Side-chain chemistry of a minibinder against a Nocardioides STAS domain

This site posed a problem of mixed chemistry. Its helices displayed leucine, isoleucine and valine right beside arginines, so a binder had to cover greasy surface while accommodating positive charge. The target was a STAS domain-containing protein from Nocardioides, and the binder was a helical miniprotein of 79 residues. All structures and binding outcomes here were computed, and none was measured.

Target sequence: MHEPSPLPTLLKISLVPDAPYLFLDLGGELDLSGVGEVPMHAYADRRDITTVLVDLGELTFCDATGLRTLLSFQHAQEELGRTVSVVRASPVVWRLMRICGLTERLEFTPQLDTAV

Starting binder: SAELRFLIATIKAIIELYIMDGIDIKKSIENLMEEFTYEEIKGGAEYLIEQYKRENPPGAEELIETLRLFIEILDELNQ

Each mutant was built from, and compared with, the best design so far, which I call the parent.

The first mutant combined E3S and A13Y in the binder's first helix. Glu3 had formed a salt bridge with target Arg95, and Ala13 had rested against target Ala64. The pair was predicted to be strongly affinity-lowering and was dropped. No reliable bound arrangement emerged. Tyrosine may have been too bulky for an alanine's space, though the lost charge could also have mattered.

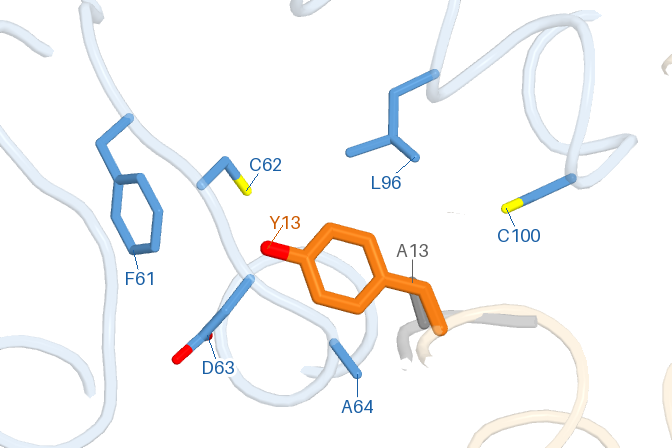
A13Y near target Asp63, Ala64, Leu96 and Cys100, with the old side chain gray, the new one orange and target residues blue. These views use one predicted model apiece and draw its polar contacts as dashes; only those that persist from model to model count as bonds in the text.

Next came A13S with D21N, changing the alanine beside target Ala64 and the aspartate paired with target Arg68. The short prediction: likely no change, so the parent stayed. Ser13 kept the packing and hydrogen-bonded to the Ala64 backbone, while Asn21 only grazed target Arg68, Leu71 and Arg105. Binder Leu17 and Ile23 gained packing on target Leu67 and Cys100, respectively, so gains and losses may have cancelled.

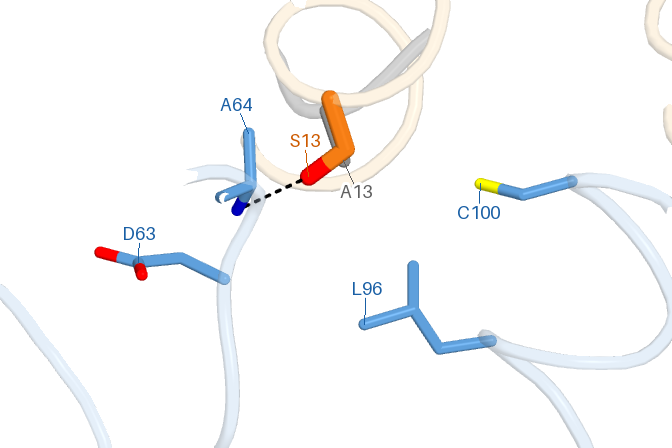
A13S beside target Asp63, Ala64, Leu96 and Cys100.

F36A shortened a binder loop residue that had just brushed target Arg95. If tested, it would be expected to come out level with the parent, and it was not kept. Ala36 made no lasting contact, and Ile23 again settled on target Cys100. The ring apparently contributed little.

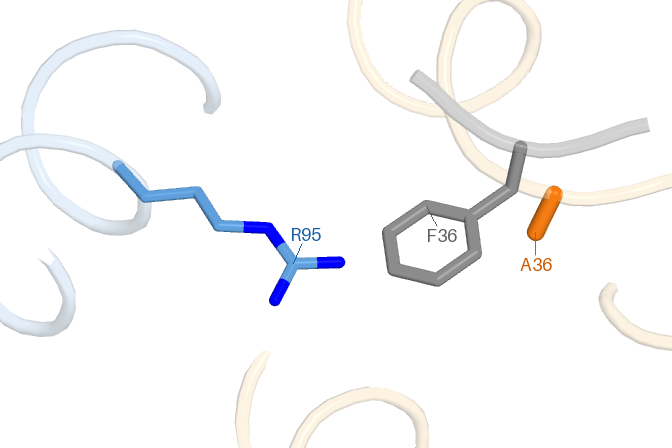
F36A with target Arg95.

E3D and F6R followed. Glu3 had paired with target Arg95, and Phe6 had lain across target Val92, Arg95, Leu96 and Ile99. The modelled association deteriorated, and both were discarded. The shorter Asp3 lost the salt bridge and Arg6 scarcely reached Val92, although binder Ile14 and Ile23 picked up packing. A positive side chain plausibly suited this greasy, arginine-flanked patch poorly, but either replacement could have been responsible.

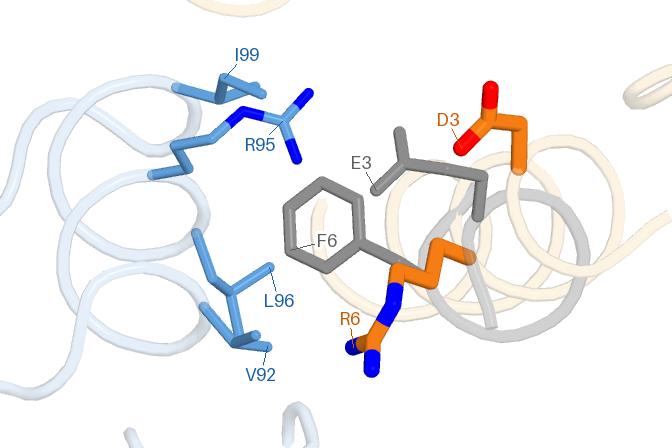
F6R and E3D with target Val92, Arg95, Leu96 and Ile99.

Y47F removed a hydroxyl from the binder's third helix, where Tyr47 had no persistent target contact. The predicted change in binding was essentially nil, and the parent stayed. Phe47 also remained clear of the target, which probably explained the indifference.

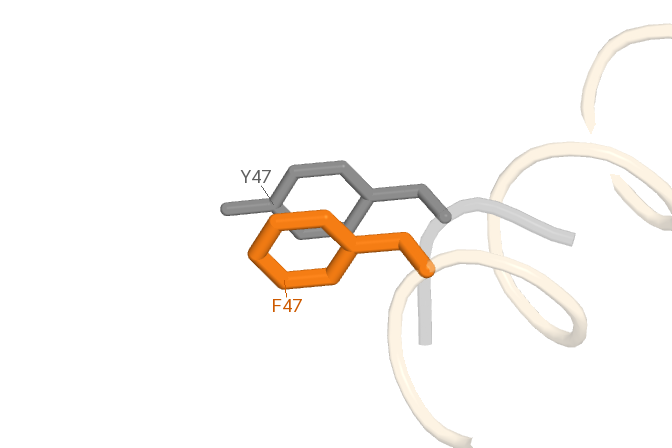
Y47F, with no target residue near enough to draw.

E16W and E35Y exchanged acids for aromatics. Glu16 had leaned on target Ala64, while Glu35, in the second helix, had packed against target Arg95 and formed salt bridges with it and Arg98. This mutant was classed as affinity-lowering in the prediction and set aside. Trp16 found no stable contact, and Tyr35 lay on Arg95 and Ile99 without the charge pairing. Binder Leu17 also left target Arg68. New contacts, from Ile14 to target Ile99 and Asp21 to target Arg105, apparently did not compensate.

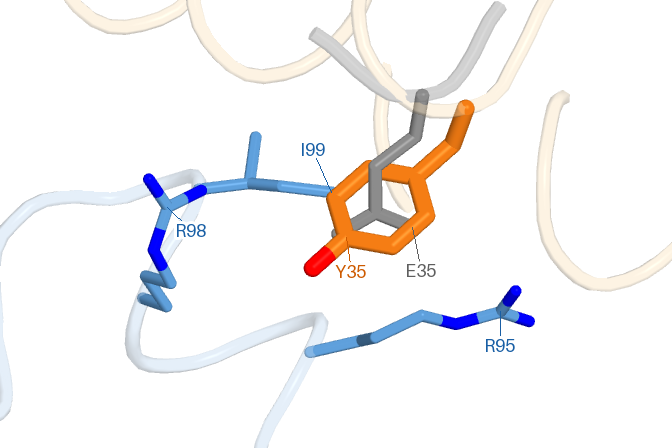
E35Y with target Arg95, Arg98 and Ile99.

L17K and E35K introduced lysines. Leu17 had packed against target Arg68 and Cys100, and Glu35 had bridged target Arg95 and Arg98. In brief, the forecast was much worse binding, and neither was retained. The complex could not be modelled with confidence. Both lysines would have faced arginines, so repulsion was a reasonable suspect, as was the loss of leucine's hydrophobic surface.

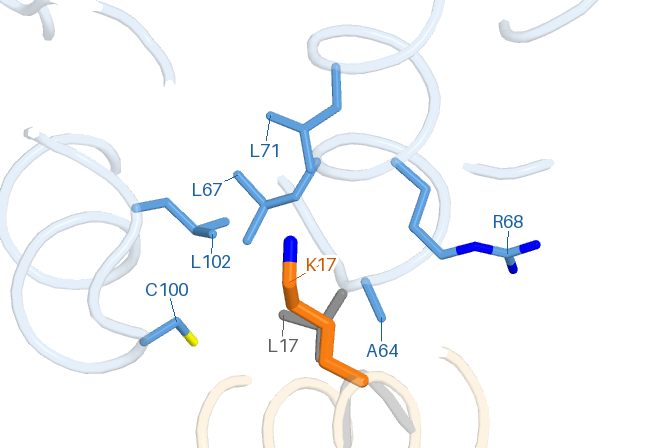
L17K, overlaid on the earlier design's pose, with target Leu67, Arg68, Leu71 and Cys100.

F6N and M20L changed the ring covering target Val92, Arg95, Leu96 and Ile99 and the methionine resting on target Arg68. In an assay, this mutant would be expected to trail the parent, so it went no further. Leu20 preserved the Arg68 contact, whereas Asn6 only skimmed target Phe61 and Val92. The uncovered hydrophobic patch seemed the likelier cause, though it was not isolated.

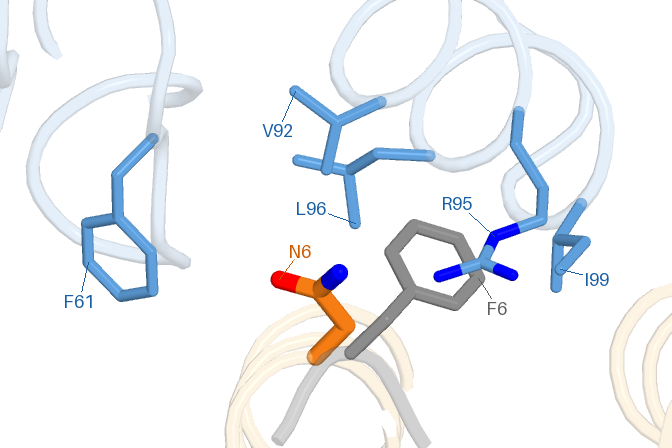
F6N with target Phe61, Val92, Arg95, Leu96 and Ile99.

F6I and E35Q altered the same ring and the acid between target Arg95 and Arg98. The computed association weakened sharply, and the pair was rejected. Ile6 reached only Val92, and Gln35 touched Arg95 without a salt bridge. Binder Leu17 and Asp21 both lost target Arg68 too. Keeping hydrophobicity at one position and shape at the other was apparently insufficient.

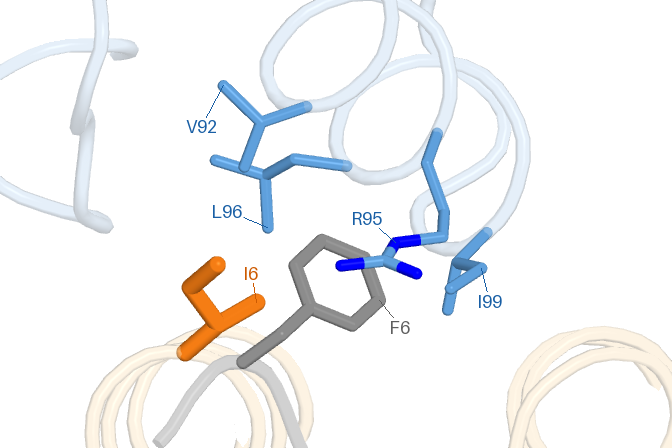
F6I with target Val92, Arg95, Leu96 and Ile99.

A13G and F36R changed the alanine against target Ala64 and the loop ring near target Arg95. The predicted effect on binding was a decrease, leaving the parent in place. Gly13 hardly met Ala64, and Arg36 brought positive charge close to Arg95. Binder Glu16 lost its packing and Asp21 its salt bridge. A missing methyl group and repulsion were both credible causes.

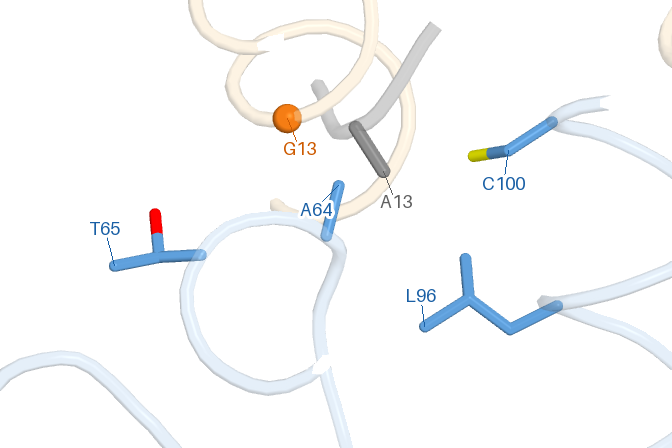
A13G with target Ala64, Thr65, Leu96 and Cys100.

I23L reshaped a binder loop residue that had lightly touched target Cys100. It was predicted to be affinity-preserving and was not adopted. Leu23 packed more fully on Cys100, but extra contact at this spot seemed to be worth little.

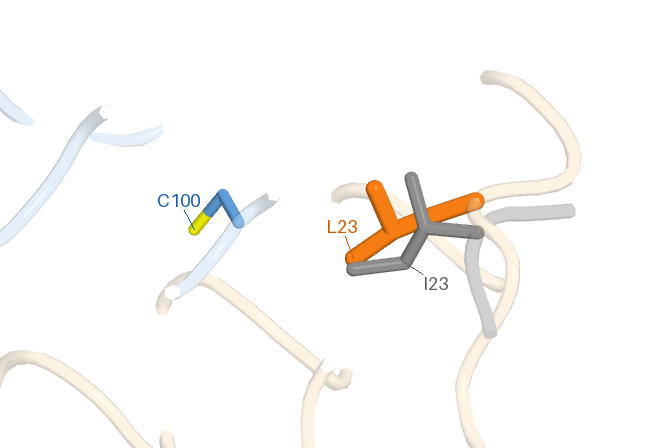
I23L with target Cys100.

E34F replaced a second-helix acid that had paired with target Arg98. The computed verdict: likely no change, and the parent remained. Phe34 made no consistent contact, so the salt bridge seemed dispensable, perhaps because binder Glu35 also served Arg98.

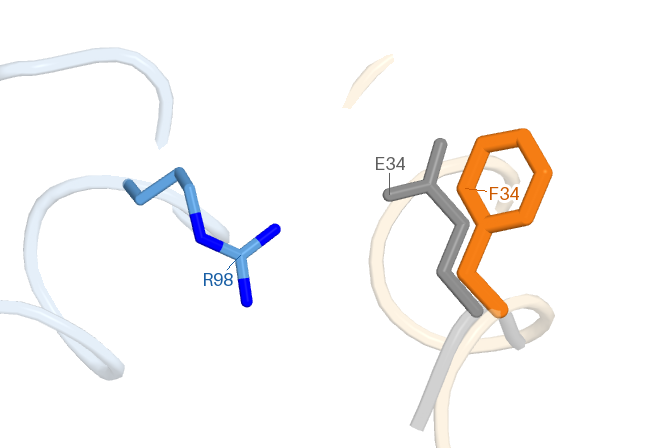
E34F with target Arg98.

T10N changed a first-helix threonine nestled against target Leu96 and Ile99. Put to the test, it would be expected to finish far behind the parent, and it was dropped. Asn10 held only Ile99, and binder Phe6 lost Leu96 as well. Threonine's compact, methyl-bearing branch probably fitted this hydrophobic spot better than a polar amide and helped seat the neighbouring ring.

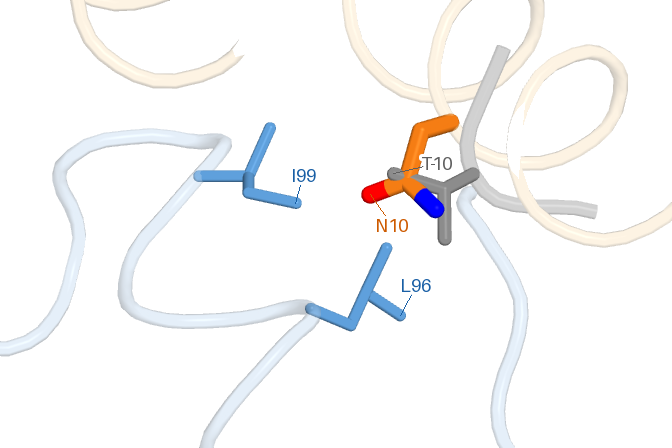
T10N with target Leu96 and Ile99.

R5D was then paired with M20L. Arg5 had formed a salt bridge with target Glu29, and Met20 had lain on target Arg68. The modelled association improved, and this mutant became the parent. Asp5 had no steady partner, while Leu20 kept the Arg68 packing, so the contacts did not explain the gain. A more negative binder might have suited the arginine-rich site, or leucine might have helped in a way that F6N had masked.

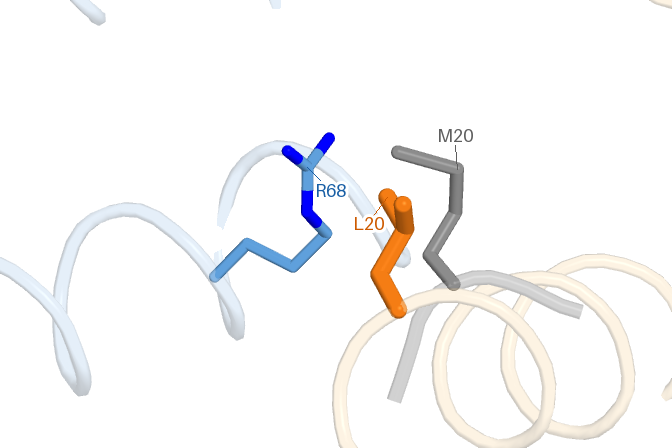
M20L with target Arg68.

On that background came L20H and I23V. Leu20 had packed on target Arg68, and Ile23 had grazed target Cys100 and Leu102. The predicted change was an increase in binding, and both were carried forward. His20 stayed on Arg68, Val23 added a faint touch of target Arg105, and binder Ser28 lost its hydrogen bond to the backbone of target Ile99. Histidine rings can stack against arginine, but these contacts established neither the cause nor which replacement helped.

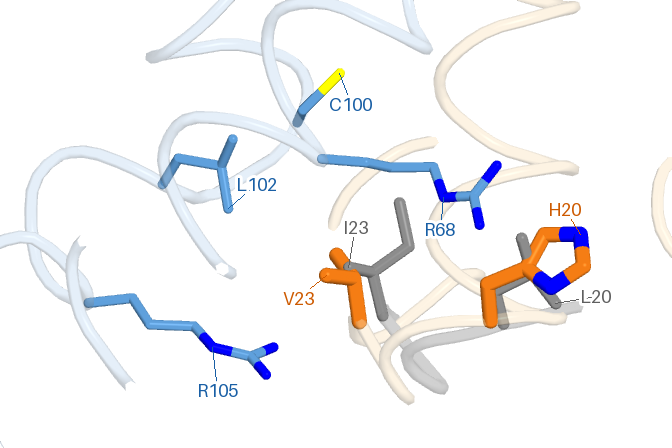
I23V and L20H with target Arg68, Cys100, Leu102 and Arg105.

A13S was now tried alone, again at the alanine facing target Ala64. It was called affinity-lowering by the prediction and was not kept. Ser13 packed and hydrogen-bonded to the Ala64 backbone as before. That bond may not have repaid the cost of burying a hydroxyl, and the earlier neutral result could have reflected D21N or the different parent.

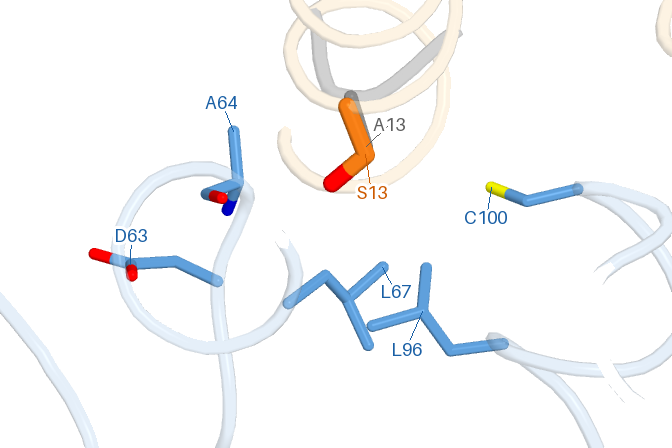
A13S with target Asp63, Ala64, Leu67, Leu96 and Cys100.

A13G, also alone, removed the methyl group touching target Ala64. The short prediction: likely far worse binding, so alanine stayed. Gly13 made only marginal contact. Glycine probably left a gap and loosened the helix, which also fitted its earlier showing with F36R.

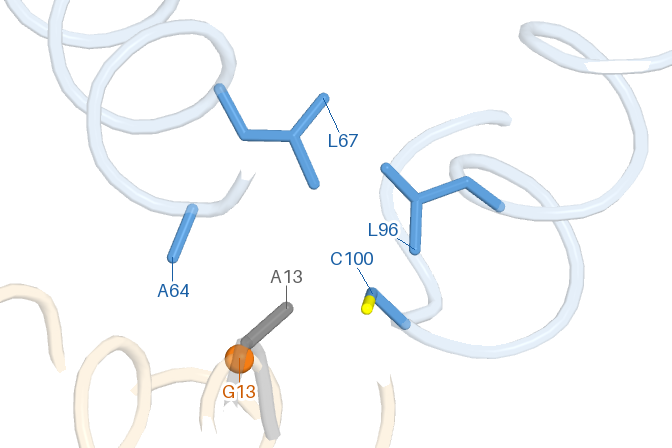
A13G with target Ala64, Leu67, Leu96 and Cys100.

F6L came with D21E. Phe6 had covered target Val92, Arg95, Leu96 and Ile99. In this parent, Asp21 had paired with target Arg68, packed on Leu71 and hydrogen-bonded through its backbone to Arg105. On testing, the mutant would be expected to lag the parent, and it was discarded. Leu6 held only Arg95, and Glu21 engaged Arg68 but lost Leu71 and Arg105. Both kept their chemical class, suggesting that shape mattered at one or both positions.

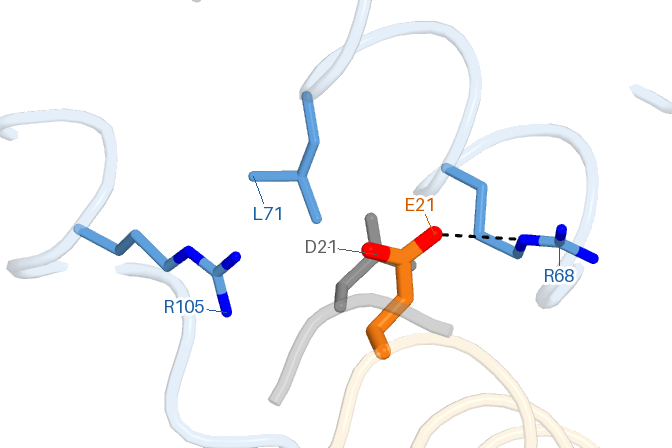
D21E with target Arg68, Leu71 and Arg105.

A9N changed a first-helix alanine that had touched target Phe61 in the starting design but had no stable contact in this parent. The computed association strengthened, and the replacement was kept. Asn9 packed against target Phe61 and Asp63 and hydrogen-bonded to the backbone of Cys62. Its amide probably supplied the reach and polarity needed to engage that loop.

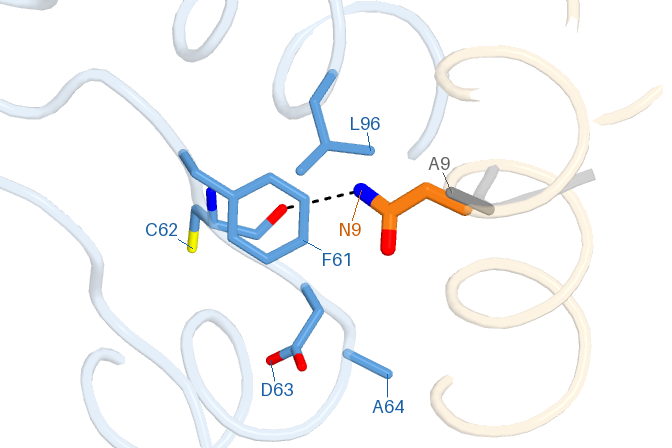
A9N with target Phe61, Cys62, Asp63, Ala64 and Leu96.

That mutant was the best design overall, carrying R5D, A9N, L20H and I23V. It had a confidently modelled interface and was predicted to bind far better than the starting binder.

Final binder: SAELDFLINTIKAIIELYIHDGVDIKKSIENLMEEFTYEEIKGGAEYLIEQYKRENPPGAEELIETLRLFIEILDELNQ

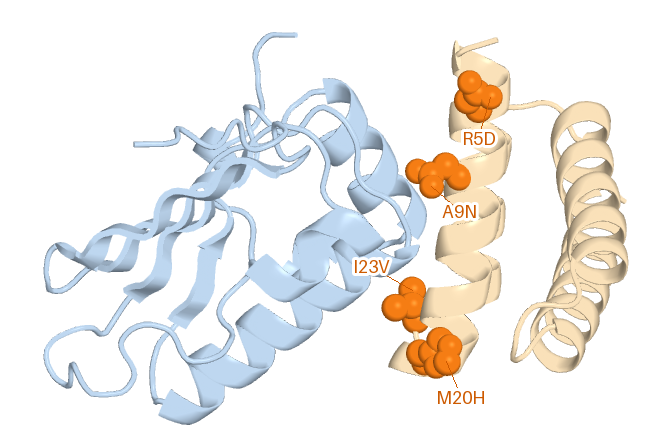
The final complex, with the target pale blue, the binder pale orange and side chains that differ from the start as orange spheres.

The predictions favored a closely fitted hydrophobic centre. Binder Phe6 and Thr10 covered the patch around target Leu96 and Ile99, Ala13 met target Ala64, and Leu17 lay on target Leu67 and Cys100. Binder Leu32 and Asn31 also held target Ile99, with Asn31 bonding to the backbone. The evidence was cleanest for threonine at 10 and alanine at 13. Every mutant lacking Phe6 fared worse, but each carried a second replacement.

Around that centre, the predictions favored an amide at binder position 9 for the target's loop backbone, and acids at 3, 21 and 35 facing its arginines, although those acids were never changed alone. Asp5, His20 and Val23 arrived in favorable pairs, while positions 34, 36 and 47 tolerated the single replacements tried. The changes to avoid, on these predictions, were positive charge beside the target's arginines, giving up the ring at 6, an amide at 10, and shrinking or enlarging the alanine at 13.